A protein surface rich in lysine and arginine poses an awkward chemical problem. Its charged side chains are flexible and well solvated, so a partner must repay the cost of taking them out of water while also fitting the nonpolar groups among them. The site studied here was such a surface, on a bacterial GIY-YIG domain-containing protein, and the partner was a helical minibinder of 63 residues. All structures were modelled, and every statement about binding was a prediction drawn from those models, not a measurement.

Target sequence: MKSKKTAANKSWVVYLLRCNDNSIYTGCTNDIEKRLIAHSKGTASKYTRAKRPVKLLKISRHMNRKEAMRLEIEIKKMPKEKKIVALG

Starting binder: QSEEEEIREFFSDLIEVLLETYSVETAAKLFEEFLDDYSDEISPKMRRALIRYARRKIREKAQ

Predicted starting complex, target first:
Amino acid sequence: MKSKKTAANKSWVVYLLRCNDNSIYTGCTNDIEKRLIAHSKGTASKYTRAKRPVKLLKISRHMNRKEAMRLEIEIKKMPKEKKIVALG
Amino acid sequence: QSEEEEIREFFSDLIEVLLETYSVETAAKLFEEFLDDYSDEISPKMRRALIRYARRKIREKAQ
């Protein structure tokens, strides 16, 4: 039995990746496993493709899509050292 | 739902969220930065359509 992607309003997460140059990439997704595979294959983002390998640092609590977008936007603006704490 | 539809829905929500928080100038800049972050998943045709959509939403907000 498969889970419905949209049945749970809180299916989205914000996540942090550490790139090979020690920078931190911030993103959001409703399917973290699929998105992580895409990052490792280099088909998700030009930023992370150029800086592979990447490592998952942290995943947020679940939330709805707009909440995740707002959190991603806020975290992108933060200094690197504050991003992990801000994710919760 | 197709990946194309998911991308369109994401960016439709994104411009709304950006305009809630930022000036129209800053929201436009951030929207394009997000487009660049997802550029491998977005065809040139889709990119142009998303930019047109965002510009319309920005114009509506400014009025």

In the starting model, the binder's first helix lay along the target helix running from Arg65 to Lys77. Its second helix reached the end of that stretch, along with target Arg35, Ser45 and Arg49. Each new design was made from the best so far, called the working design, and compared with it.

When the binder was edited by S39A/M46L, it was predicted to bind more strongly. Neither Ser39, in the second helix, nor Met46, in the third, had made steady contact with the target. Ala39 rested against target Lys46 and formed a backbone hydrogen bond with target Ala44, while Leu46 stayed out of the interface. Binder Glu9 lost its salt bridge to Arg65, and binder Phe34 its contact with Lys76. Alanine's small size and preference for helices may have helped, although the mutations were not separated. Both were carried forward.

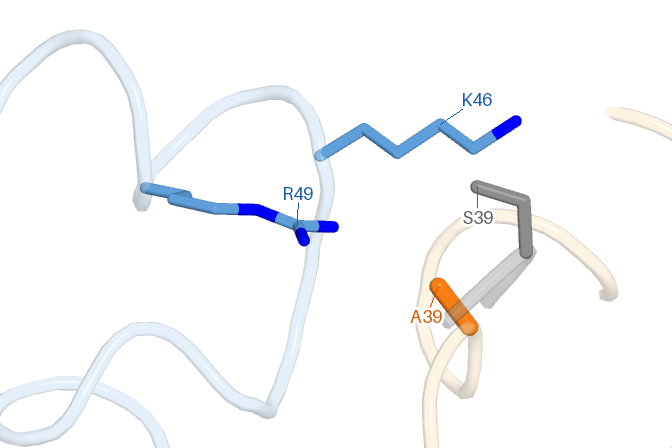
S39A beside target Lys46 and Arg49, with the old side chain in gray, the new one in orange and target residues in blue. Here and below, any dashes link polar atoms that lie close in one sampled model; only those that persist from model to model count as bonds in the text.

Binding was next evaluated for Y38H, which hurt it in the prediction. Tyr38, in the second helix, had lain against target Arg35 and hydrogen-bonded to the backbones of Cys28 and Ala44. Histidine only grazed Arg35 and Ala44, and the neighbouring Ala39 also lost its bond to Ala44. The shorter ring probably could not span the distance that tyrosine covered, and Tyr38 was retained.

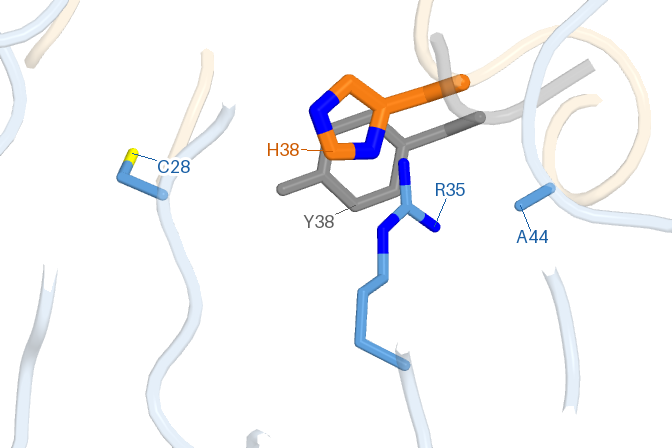
Y38H with target Cys28, Arg35 and Ala44.

The predicted outcome of E9Q/E20D, both in the first helix, was a large loss. Position 9 only brushed target Arg65 with either side chain, and Asp20 kept the salt bridge that Glu20 had made with target Arg70. These contacts did not explain the result. The pair removed a negative charge and introduced a residue less suited to helices, but either cause remained conjecture. Neither mutation was kept.

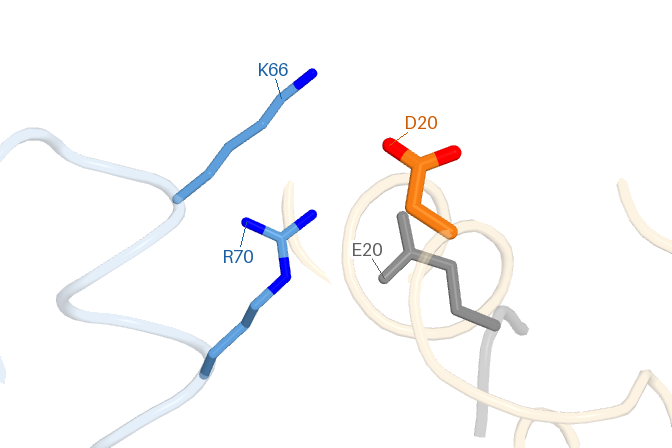
E20D with target Lys66 and Arg70.

The F10E/D37E variant was expected to bind far more weakly than the working design. It could not be placed reliably on the target, so only the old contacts could be read. Binder Phe10 had nestled among target Trp12, Cys28, Arg65 and Met69, a largely nonpolar setting ill suited to a carboxylate. Binder Asp37 had hydrogen-bonded to Tyr25, made a backbone hydrogen bond with Arg35 and paired with Lys76, all close to the like charge of Glu72. A longer acid might have upset that arrangement. Either mutation could have been responsible, and both were discarded.

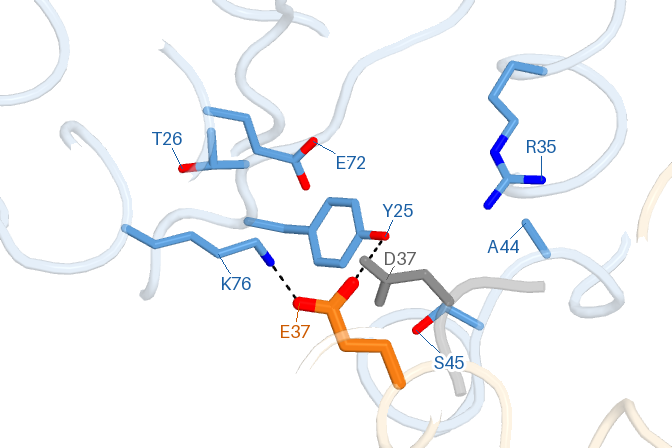
D37E with target residues including Tyr25, Arg35, Glu72 and Lys76.

When A27I was applied, predicted binding went up. This second-helix position made no steady contact with the target as alanine or isoleucine. Elsewhere, binder Leu18 slipped off target Ile73 and binder Arg47 approached the like-charged target Lys46, neither an obvious benefit. The larger side chain may have firmed up the binder's own fold, but the contacts gave no explanation. Ile27 joined the working design.

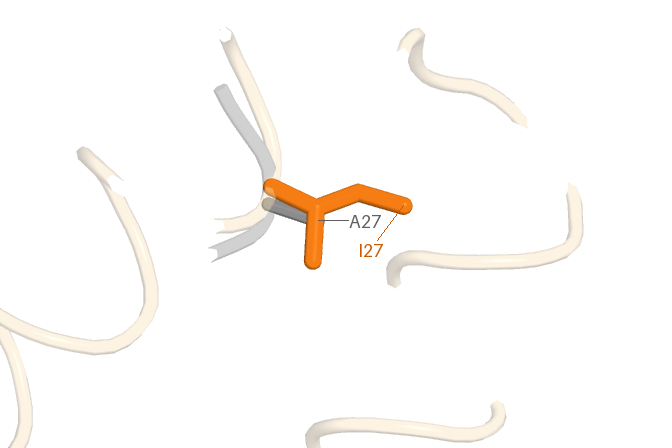
A27I, with no target residue near enough to be drawn.

Taken as a pair, E3Y/F10Y appeared to disfavor binding in the model. Near the start of the first helix, Tyr3 exchanged the salt bridge between Glu3 and target Lys34 for contact with target Met1. Tyr10 still met Trp12, Arg65 and Met69, but no longer Cys28. Contacts gained by binder Leu18 with Ile73 and binder Tyr22 with Lys77 did not compensate. Both the lost charge pair and a hydroxyl in nonpolar surroundings were plausible causes, and the design was set aside.

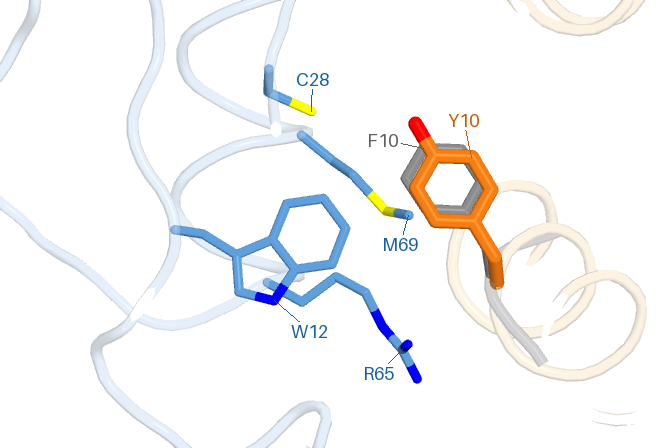
F10Y with target Trp12, Cys28, Arg65 and Met69.

Edited by E16W, the binder was predicted to hold the target less strongly. Glu16, in the first helix, had formed a salt bridge with target Lys66, whereas tryptophan found no lasting partner. The hydrogen bond from binder Tyr22 to target Lys77 also disappeared. An indole can lie along a lysine, but here it seemed to give up a charge pair for nothing, and Glu16 stayed.

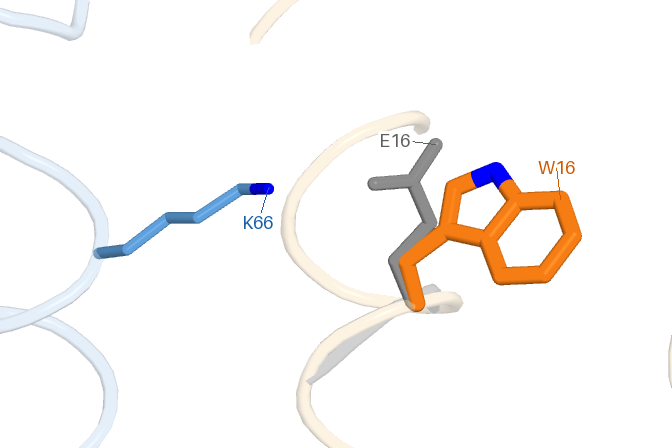
E16W with target Lys66.

Evaluation of E9L/D36A indicated that it hurt predicted binding. Leu9, like the glutamate before it, only skimmed target Arg65. Asp36, in the second helix, had held target Lys46 through a salt bridge, close packing and a backbone hydrogen bond, while Ala36 made only glancing contact with Ser45 and Lys46. Losing that grip was the likelier cause, even though binder Arg47 no longer sat near the like charge of Lys46. The mutations were not tested separately, and neither was adopted.

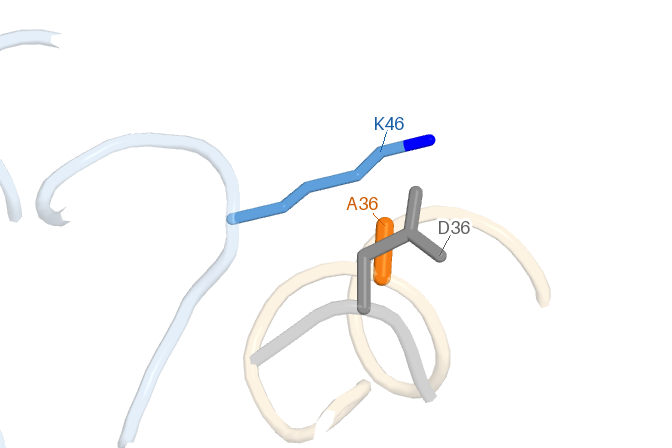
D36A with target Lys46.

For T21K/V24P, the computed outcome was an improvement. Position 21, late in the first helix, and position 24, at the start of the second, had no steady target contact before or after, and binder Tyr22 lost its hydrogen bond to Lys77. The contacts therefore did not account for the gain. Proline is often well accommodated at the start of a helix and might have steadied the turn, while Lys21 might have felt the charge of target Glu74 from a distance. Both entered the working design.

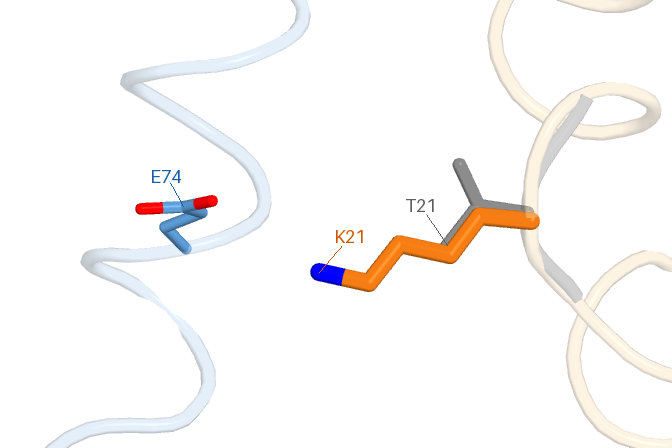
T21K with target Glu74.

The L18F variant was expected to show weaker binding than the working design. Leu18, in the first helix, was by then back against target Ile73, and phenylalanine kept that contact. Binder Leu30 and Phe34 gained contacts with Lys77 and Lys76, respectively, but Tyr38 lost its hydrogen bond to the Cys28 backbone. The bulkier ring may have shifted the second helix at the expense of that bond. Leucine was retained.

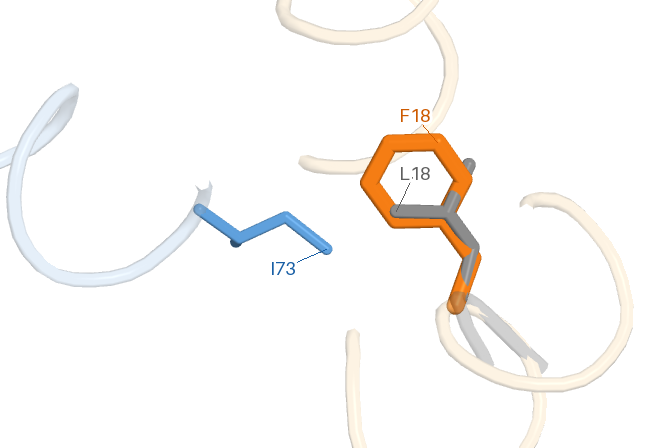
L18F with target Ile73.

With F34H/P44A applied, predicted binding went down sharply, and the model gave no dependable arrangement of the complex. Phe34, in the second helix, had lain against target Glu72 and Ile73, while Pro44, in the third, had no steady target contact. A more polar ring could have weakened the interface, or removing the proline could have altered the binder's fold. This design could not distinguish the two, and it was dropped.

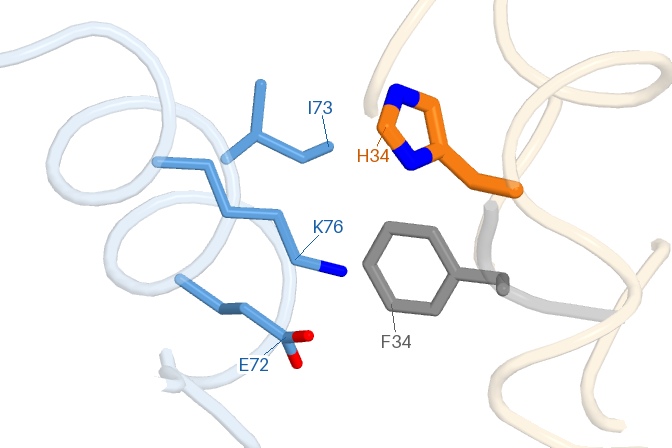
F34H laid onto the earlier design's pose, with target Glu72, Ile73 and Lys76.

Taken together, D13E/D40N appeared in the model to disfavor binding. Glu13 preserved the salt bridge to target Arg65 and the contacts with Lys66 and Met69, although nearby binder Val17 lost touch with Arg70. Asn40, in the second helix, still lay against target Thr43 but lacked the salt bridge that Asp40 had made with Arg49. The missing charge offered the simplest reading, though the longer side chain at 13 could have contributed. Both aspartates stayed.

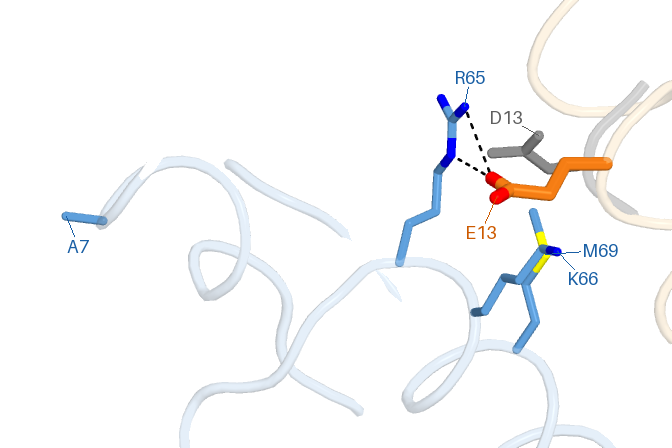
D13E with target Ala7, Arg65, Lys66 and Met69.

Once edited by S2T/F34H, the binder was predicted to bind about as strongly as before. Position 2, in the N-terminal loop, remained clear of the target. His34 gave up Ile73 but hydrogen-bonded to Glu72 and lay against both Glu72 and Lys76. Binder Asp37 gained a hydrogen bond to Ser45, and Phe10 lost contact with Arg65. Histidine thus seemed tolerable at 34, which suggested that the large loss with F34H/P44A involved P44A, alone or in combination. The working design was unchanged.

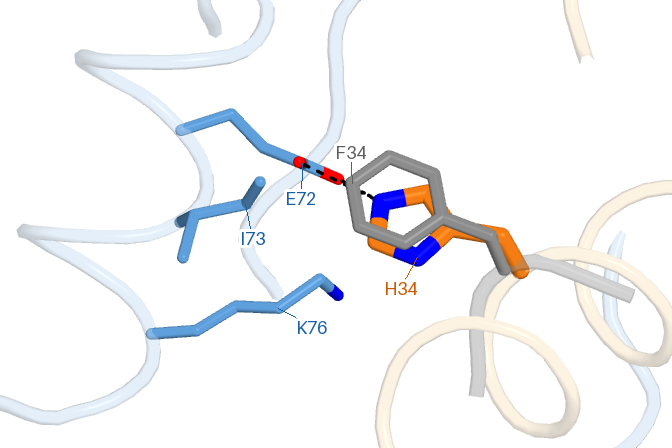
F34H with target Glu72, Ile73 and Lys76.

Y38H was evaluated again, now on the background containing Lys21, Pro24 and Ile27, and it hurt predicted binding. The hydrogen bond to the target's Cys28 backbone vanished, and firm contact with Arg35 gave way to a light touch on Arg35 and Ala44. The same result on both backgrounds supported the inference that this position needed tyrosine's reach, and Tyr38 was kept.

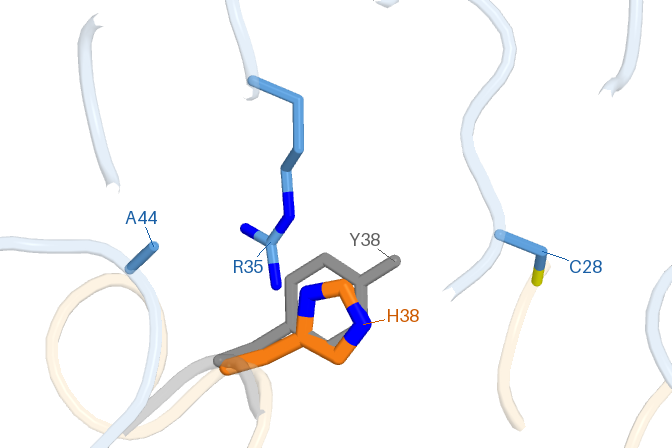
Y38H with target Cys28, Arg35 and Ala44.

The modelled outcome of D13N was a loss. Asparagine, similar in shape to aspartate but neutral, kept the contacts with target Lys66 and Met69 and forfeited the salt bridge to Arg65. Binder Glu9 paired with Arg65 instead and Phe34 regained Lys76, while Asp36 no longer pressed against Lys46. This single mutation suggested that the charge at 13 mattered and that a salt bridge from position 9 did not replace it. Asp13 remained.

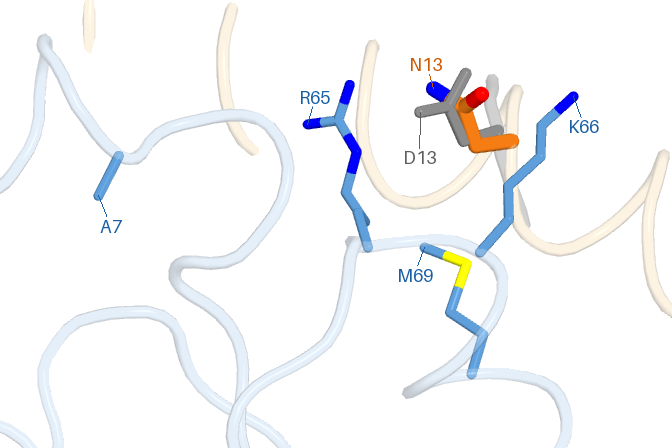
D13N with target Ala7, Arg65, Lys66 and Met69.

The L30I/Y38H variant was expected to bind far more weakly than the working design, and its position on the target could not be established. Leu30, in the second helix, had only grazed target Ile73, whereas Tyr38 had engaged Cys28 and Arg35. Since Y38H alone had caused a smaller loss, the β-branched isoleucine may have added to the damage, perhaps by disturbing the helix. Neither mutation was kept.

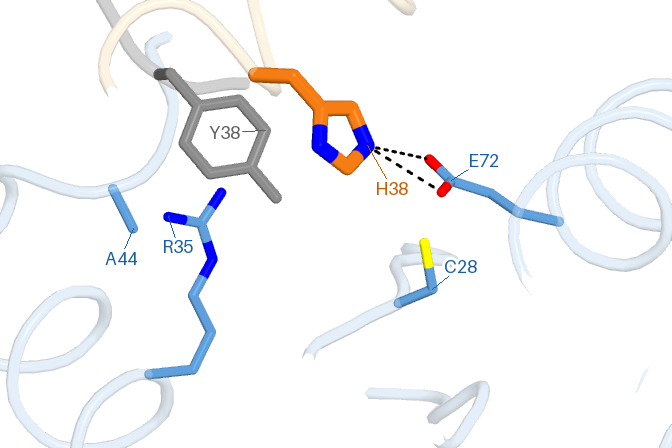
Y38H with target Cys28, Arg35, Ala44 and Glu72.

The best design overall therefore carried T21K/V24P/A27I/S39A/M46L. It was predicted to bind far better than the starting binder, and its interface was modelled with confidence.

Final binder: QSEEEEIREFFSDLIEVLLEKYSPETIAKLFEEFLDDYADEISPKLRRALIRYARRKIREKAQ

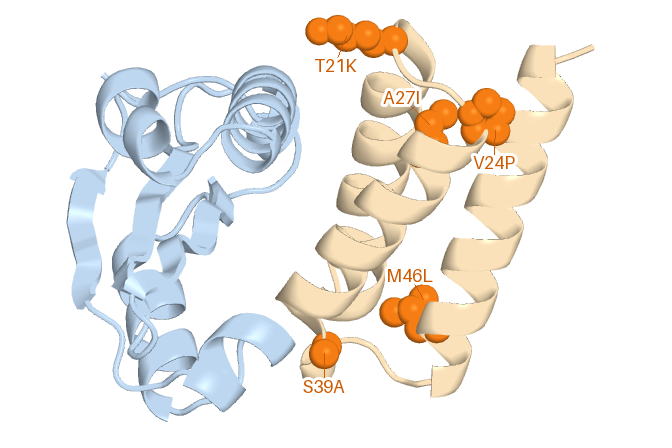
The final complex, with the target in pale blue, the binder in pale orange and side chains that differ from the start as orange spheres.

The predictions favored a binder with a nonpolar face bordered by acids. Phe10 sat among target Trp12, Cys28 and Met69, with Leu14 on Met69, Val17 along Lys66 and Arg70, and Leu18, Tyr22 and Phe34 around Ile73. Tyr38 reached the Cys28 backbone and lay against Arg35. Around these, binder Asp13 paired with target Arg65, Glu16 with Lys66, Glu20 with Arg70, Asp36 with Lys46, Asp37 with Lys76 and Asp40 with Arg49.

Single mutations gave the clearest guidance, favoring an acid at 13 and 16, leucine over phenylalanine at 18 and tyrosine over histidine at 38. Paired mutations argued more tentatively against adding polarity at 10, removing the charge at 3, 9, 36 or 40, changing the length of the acids, or replacing Pro44, while histidine appeared acceptable at 34. Of the mutations retained, only Ala39 lay against the target. The predictions thus favored preserving the existing nonpolar contacts and charge pairs, and seeking gains at positions that probably supported the binder's own helices.